Interviewer: What is the starting design, and how does it sit?

The target is the endodeoxyribonuclease RusA: MHFYIDMKLPSLNEYINACRSSRYGGATFKAGIEDNIIHFIHKACLNKTLKPMGETPCELVITFFERTKKRDVDNIQSSVKFILDALQKAGILKNDSRRYVKQIYSTVKDADENRVLVEFANVE

The antibody Fv, numbered sequentially along each chain, is: VH: EVQLQQSGGELAKPGASVKMSCKSSGYTSIHPFIHWAKQAAGAGLEWIGYIRLFDGYAAYNAAFKGKATLAADKSSSTAYMAAAALTSEDSAVYYCARDDYDEYSYWGQGTTLTVSS VL: DVLMTQAPLTLPVSLGDQASISCRSSQAVVDYDGENYLEWYLQKPGQSPALLIYKASNRLSGVPDRFSGSGSGTDFTLKISRVEAEDLGVYYCFQLEHFPFTFGGGTKLEIK

Designer: Structures and binding effects alike are computed from models, not measured. The heavy chain covers a target helix, with heavy F33 against H42, C45 and L46, while CDR-H3 follows the adjoining loop from K48 to P52. The light chain meets target K43, N47 and the strand carrying H2 and Y4.

Interviewer: The first round pairs heavy D102M and Y104F. D102 forms a salt bridge with target K51, and Y104 rests against K48. Does this raise binding?

Designer: It doesn't; predicted binding falls sharply, and the model finds no reliable placement. Losing a charge and a hydroxyl beside two lysines may be costly, but neither substitution is isolated.

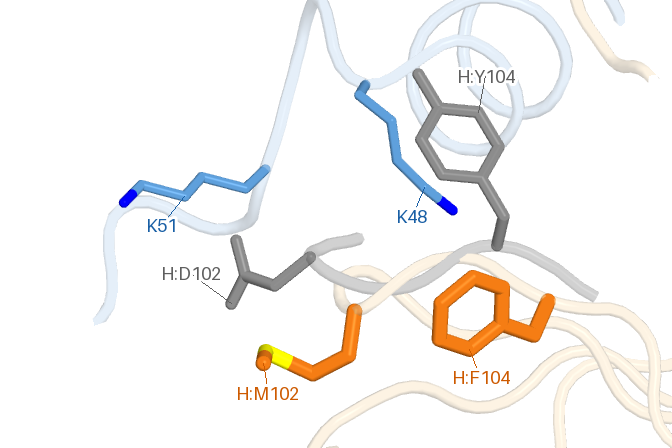
Heavy D102M and Y104F by target K48 and K51, with old side chains gray, new ones orange and target residues blue. The close-ups each come from a single predicted structure, whose polar contacts are dashed; the description keeps to bonds found in a majority of the models.

Interviewer: Heavy Y50 hydrogen-bonds to target H42, and light D33 to target H2. Should I worry about heavy Y50L with light D33L?

Designer: Yes, binding is predicted to worsen. Heavy L50 touches L46 instead, and light L33 lies against H2 and Y4. Leucine can make neither hydrogen bond, which probably outweighs new contacts from heavy F54 and D55.

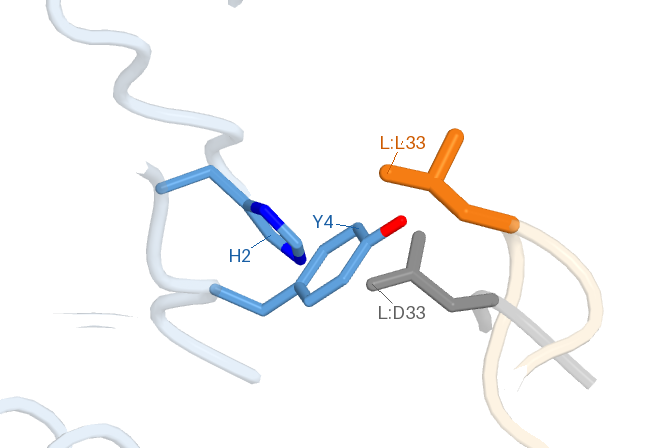
Light D33L beside target H2 and Y4.

Interviewer: Heavy F54 has no consistent target contact. Is F54H good or bad for binding?

Designer: Neither, by prediction. Histidine finds no lasting partner either, which probably explains the indifference.

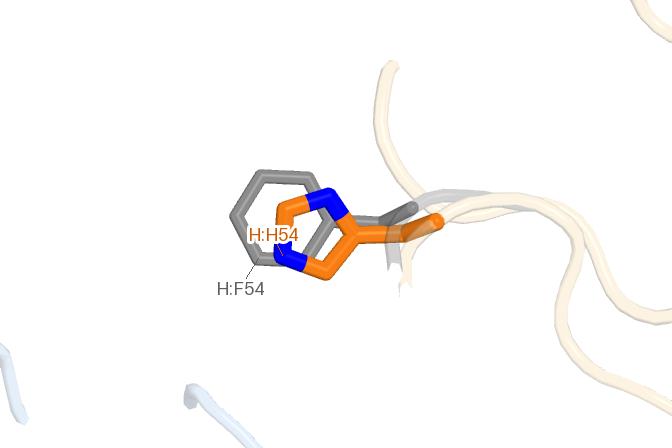
Heavy F54H, with no target residue near enough to draw.

Interviewer: Heavy Y101 lies against target C45, K51 and P52. Is Y101D harmful or helpful?

Designer: Neither, the model suggests. Aspartate keeps only K51. A negative charge near lysine may make up for the lost ring. The working design is still the original.

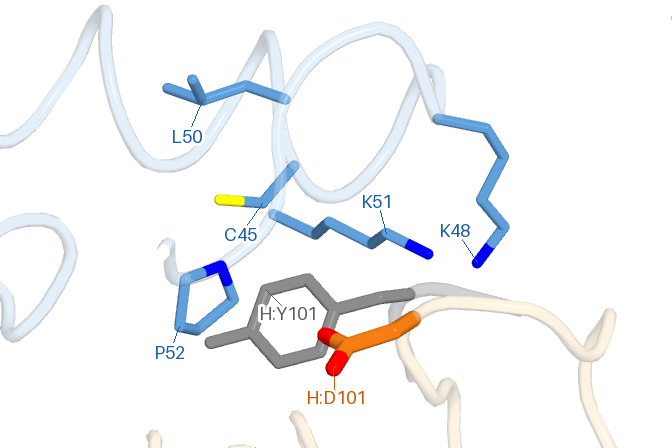
Heavy Y101D among target C45, K48, L50, K51 and P52.

Interviewer: Heavy Y57 touches target I38 and H42. Would Y57W make a poorer binder?

Designer: No, predicted binding is about as good as before. Tryptophan also reaches H39, but the extra coverage apparently adds little.

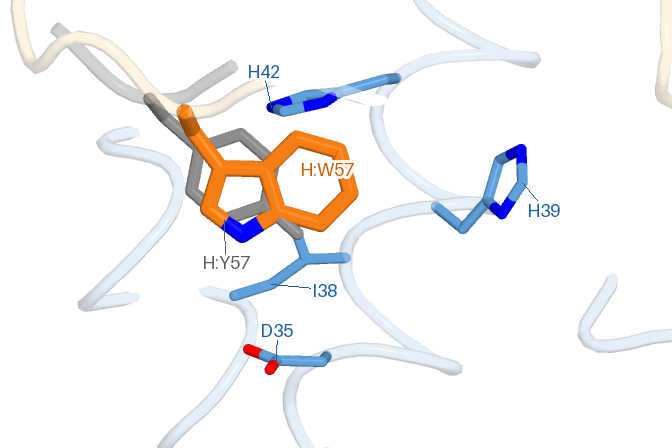
Heavy Y57W beside target D35, I38, H39 and H42.

Interviewer: Heavy F33 covers target H42, C45 and L46, and heavy Y50 bonds to H42. Tighter or looser after F33Y with Y50W?

Designer: Looser, in the prediction. Y33 now supplies a hydrogen bond to H42, and W50 touches H42 and L46, but heavy H35 and D99 lose L46. Two enlarged rings may crowd this patch.

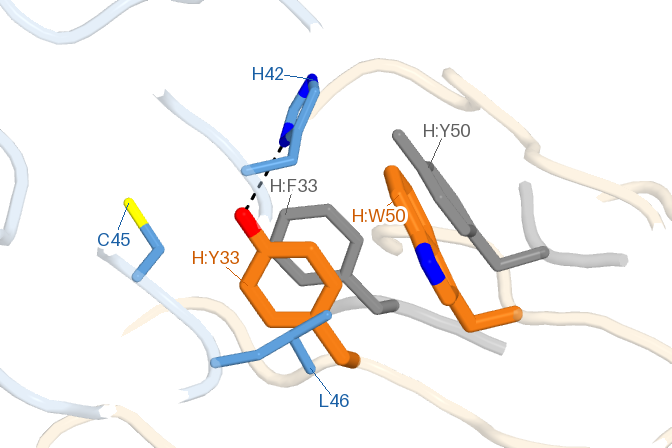
Heavy F33Y and Y50W against target H42, C45 and L46.

Interviewer: Heavy Y101 contacts target C45, K51 and P52, while light K55 grazes N47. Does heavy Y101Q with light K55S raise binding?

Designer: It doesn't; computed binding drops steeply, leaving no trustworthy structure. Since aspartate is tolerated at heavy 101, losing the ring is an incomplete explanation. Glutamine's lack of charge or the shortened light 55 could matter.

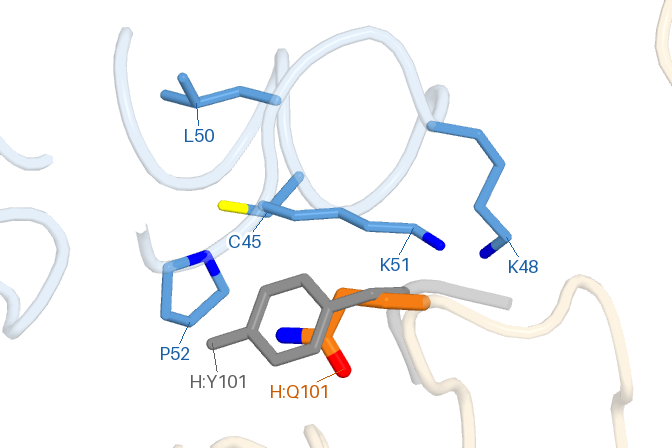
Heavy Y101Q near target C45, K48, L50, K51 and P52.

Interviewer: Heavy R52 touches target H42 and bonds to the backbone of K89 and A90. Heavy D99 touches L46 and pairs with K48. Might R52Q with D99W wreck binding?

Designer: No, predicted binding holds level, though the antibody shifts. Q52 only brushes I38, and W99 keeps L46 without the salt bridge. Heavy H35 now bonds to H42 and heavy Y50 to H39, perhaps compensating. Neither substitution is kept.

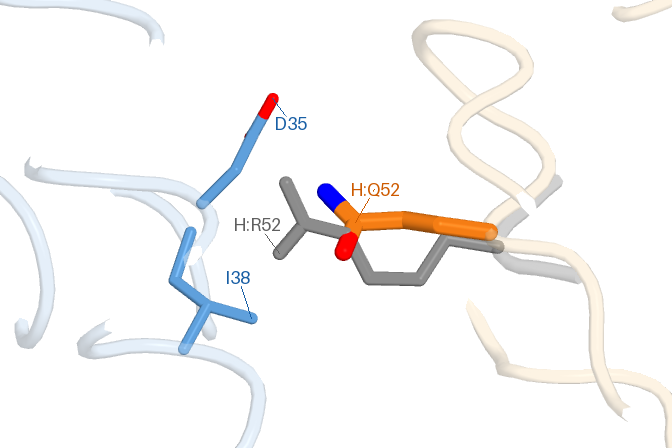
Heavy R52Q near target D35 and I38, with the old binder laid onto the new pose.

Interviewer: Heavy Y101 lies along target C45, K51 and P52, and Y104 along K48. Good or bad: Y101F with Y104I?

Designer: Very bad in the model, with no dependable binding position. Both rounds replacing Y104 fare this way, suggesting that tyrosine matters, though it never changes alone.

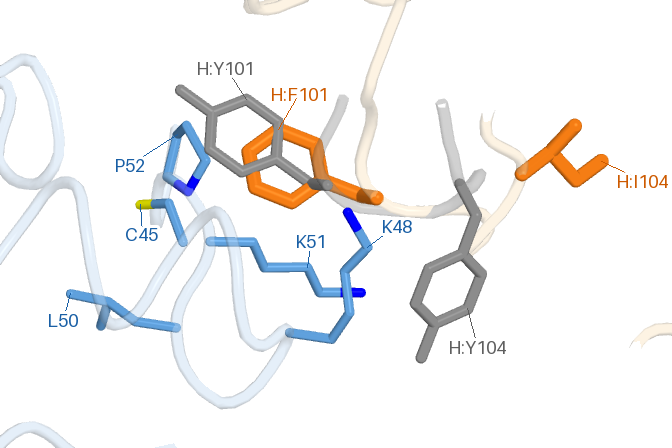
Heavy Y101F and Y104I by target C45, K48, L50, K51 and P52.

Interviewer: What about heavy D99W with light K55T, replacing a salt bridge to target K48 and a faint touch on N47? Harmful or helpful?

Designer: Strongly harmful, as predicted, and the complex has no settled arrangement. W99 is tolerated alongside heavy Q52, so context matters. Both rounds shortening light K55 do badly, hinting at a role its slight contact doesn't reveal.

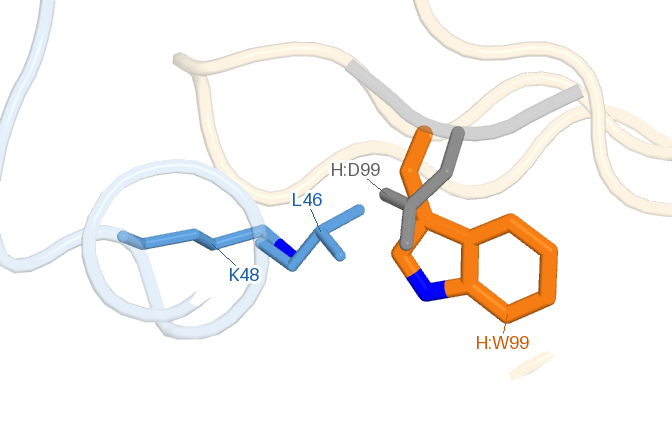
Heavy D99W beside target L46 and K48.

Interviewer: Suppose we have heavy D99M, at that same K48 salt bridge, and light F99R, where phenylalanine touches target H39. A poorer binder?

Designer: Yes, a much poorer one is expected, with no convincing fit. Removing an acid and adding a base may suit this lysine-rich surface badly.

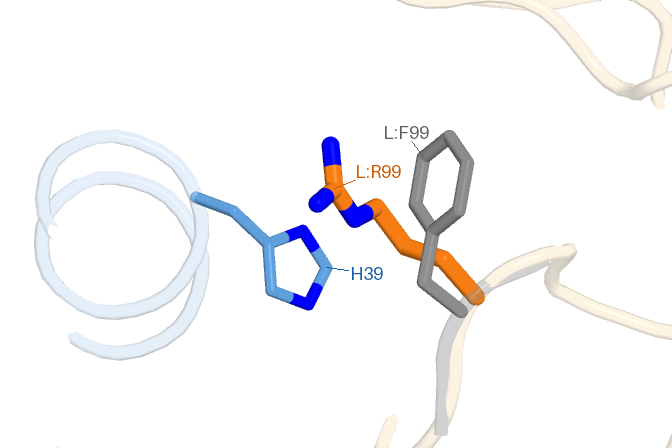
Light F99R near target H39, with the variant laid onto the earlier design's pose.

Interviewer: Heavy Y57 sits on target I38 and H42, and light L96 skims K43 and N47. Tighter or looser after heavy Y57I with light L96R?

Designer: Much tighter, by prediction, and this becomes the working design. Heavy I57 covers I38, H39 and H42. Light R96 lies against L46 and hydrogen-bonds to its backbone and to N47, despite nearby K48's like charge. Heavy F54 gains A90 and G91, and heavy D55 bonds to H42. Arginine's reach plausibly helps, but the credit cannot be divided.

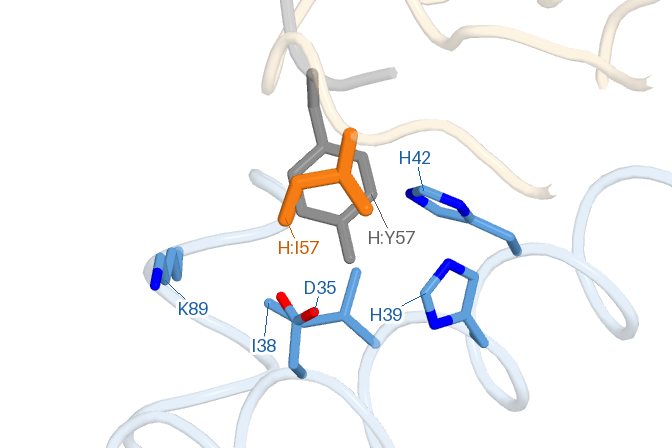
Heavy Y57I among target D35, I38, H39, H42 and K89.

Interviewer: In that design, heavy F33 covers target H42, C45 and L46, and light D33 touches H2. Does heavy F33L with light D33S raise binding?

Designer: It doesn't; modelled binding falls a long way, and placement becomes uncertain. Leucine may be too small to span that patch, though losing the aspartate could also contribute.

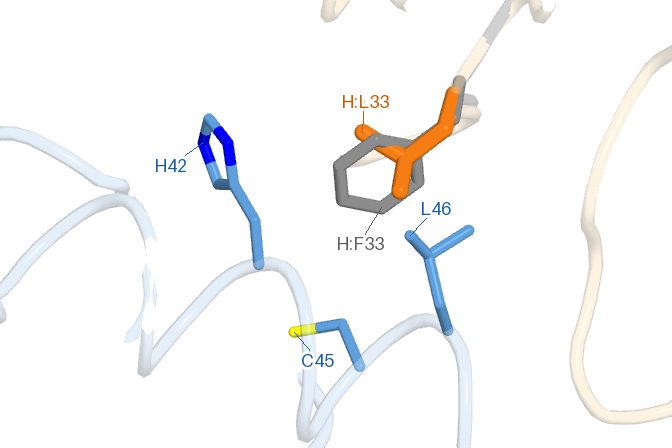
Heavy F33L by target H42, C45 and L46, with the variant laid onto the earlier design's pose.

Interviewer: Heavy I30 makes no regular contact with the target. Should I worry about I30D?

Designer: No, it is predicted to enhance binding, and it joins the working design. The contacts don't explain why: D30 has no steady partner, and light R96 loses its bond to N47. Longer-range attraction to the target's lysines is one possibility.

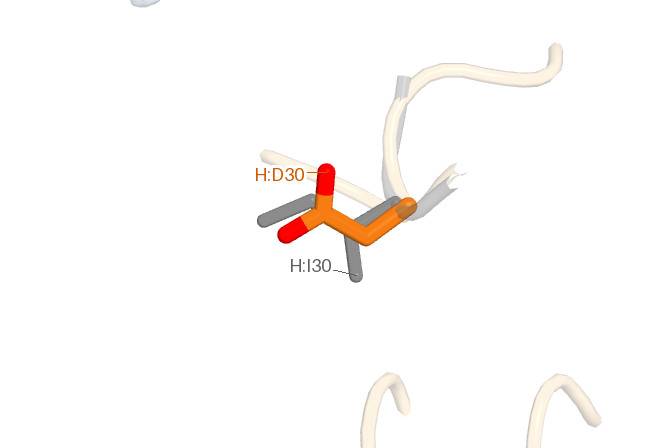
Heavy I30D, with no target residue within drawing range.

Interviewer: Heavy I57 covers target I38, H39 and H42. Good or bad: I57P?

Designer: Bad for predicted binding, so isoleucine stays. Proline keeps only H42, and the backbone of neighbouring heavy A58 loses its hydrogen bond to H39. Proline's short, rigid ring probably reduces coverage and constrains the backbone.

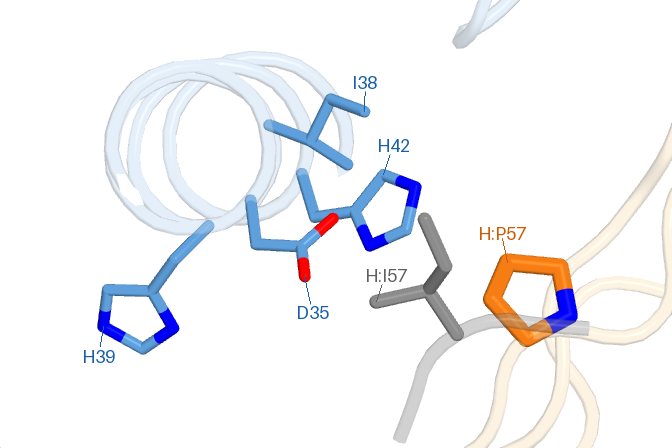
Heavy I57P beside target D35, I38, H39 and H42.

Interviewer: Heavy R52 now touches target H42 and bonds to A90's backbone, while light F99 has no stable contact. Is heavy R52S with light F99D harmful or helpful?

Designer: Helpful, according to the model, and both are kept. Heavy S52 only grazes H42, and light D99 stays without a partner. Heavy H31 leaves P52 for A90, bonding to its backbone. Serine may make room for that, and the added negative charge may also help.

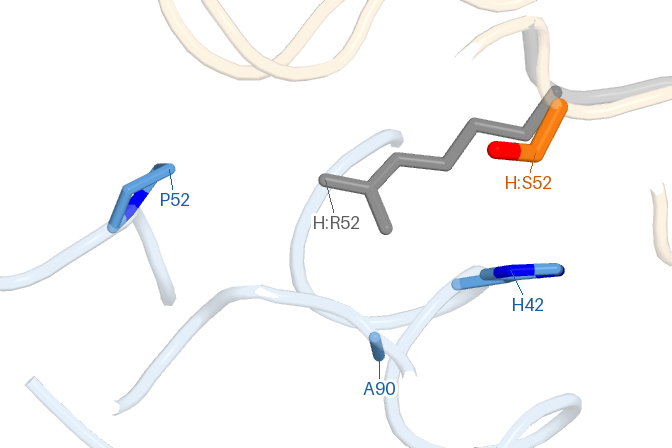
Heavy R52S near target H42, P52 and A90.

Interviewer: Which design comes out best overall?

Designer: The one carrying heavy I30D, R52S and Y57I with light L96R and F99D. It is predicted to bind far better than the start, with a confidently modelled interface.

Its sequence is: VH: EVQLQQSGGELAKPGASVKMSCKSSGYTSDHPFIHWAKQAAGAGLEWIGYISLFDGIAAYNAAFKGKATLAADKSSSTAYMAAAALTSEDSAVYYCARDDYDEYSYWGQGTTLTVSS VL: DVLMTQAPLTLPVSLGDQASISCRSSQAVVDYDGENYLEWYLQKPGQSPALLIYKASNRLSGVPDRFSGSGSGTDFTLKISRVEAEDLGVYYCFQREHDPFTFGGGTKLEIK

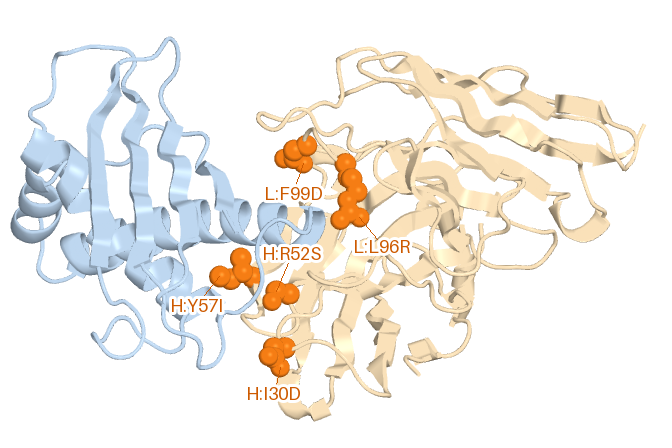
The whole final complex, with the target pale blue, the binder pale orange and side chains differing from the start as orange spheres.

Interviewer: So what does this target want from a binder?

Designer: The predictions favor close cover of the helix around target H42 and L46, with aromatic heavy F33 and Y50, branched heavy I57, and hydrogen bonds to H42 from heavy Y50 and D55. Target K48 is met by acidic heavy D99 and aromatic heavy Y104, and K43 by acidic light E97. Long, basic light R96 and K55 reach the backbone of L46 and N47. At the edges, light Y32 and D33 hold the target's H2 to D6 stretch, while heavy H31 and F54 cover A90.

The predictions also favor a small residue at heavy 52 and acids at peripheral heavy 30 and light 99, though only heavy I30D is isolated. They argue against proline at heavy 57 and, more tentatively because those substitutions come in pairs, against resizing heavy F33 or Y50, replacing heavy Y104, shortening light K55 or stripping acids from the interface.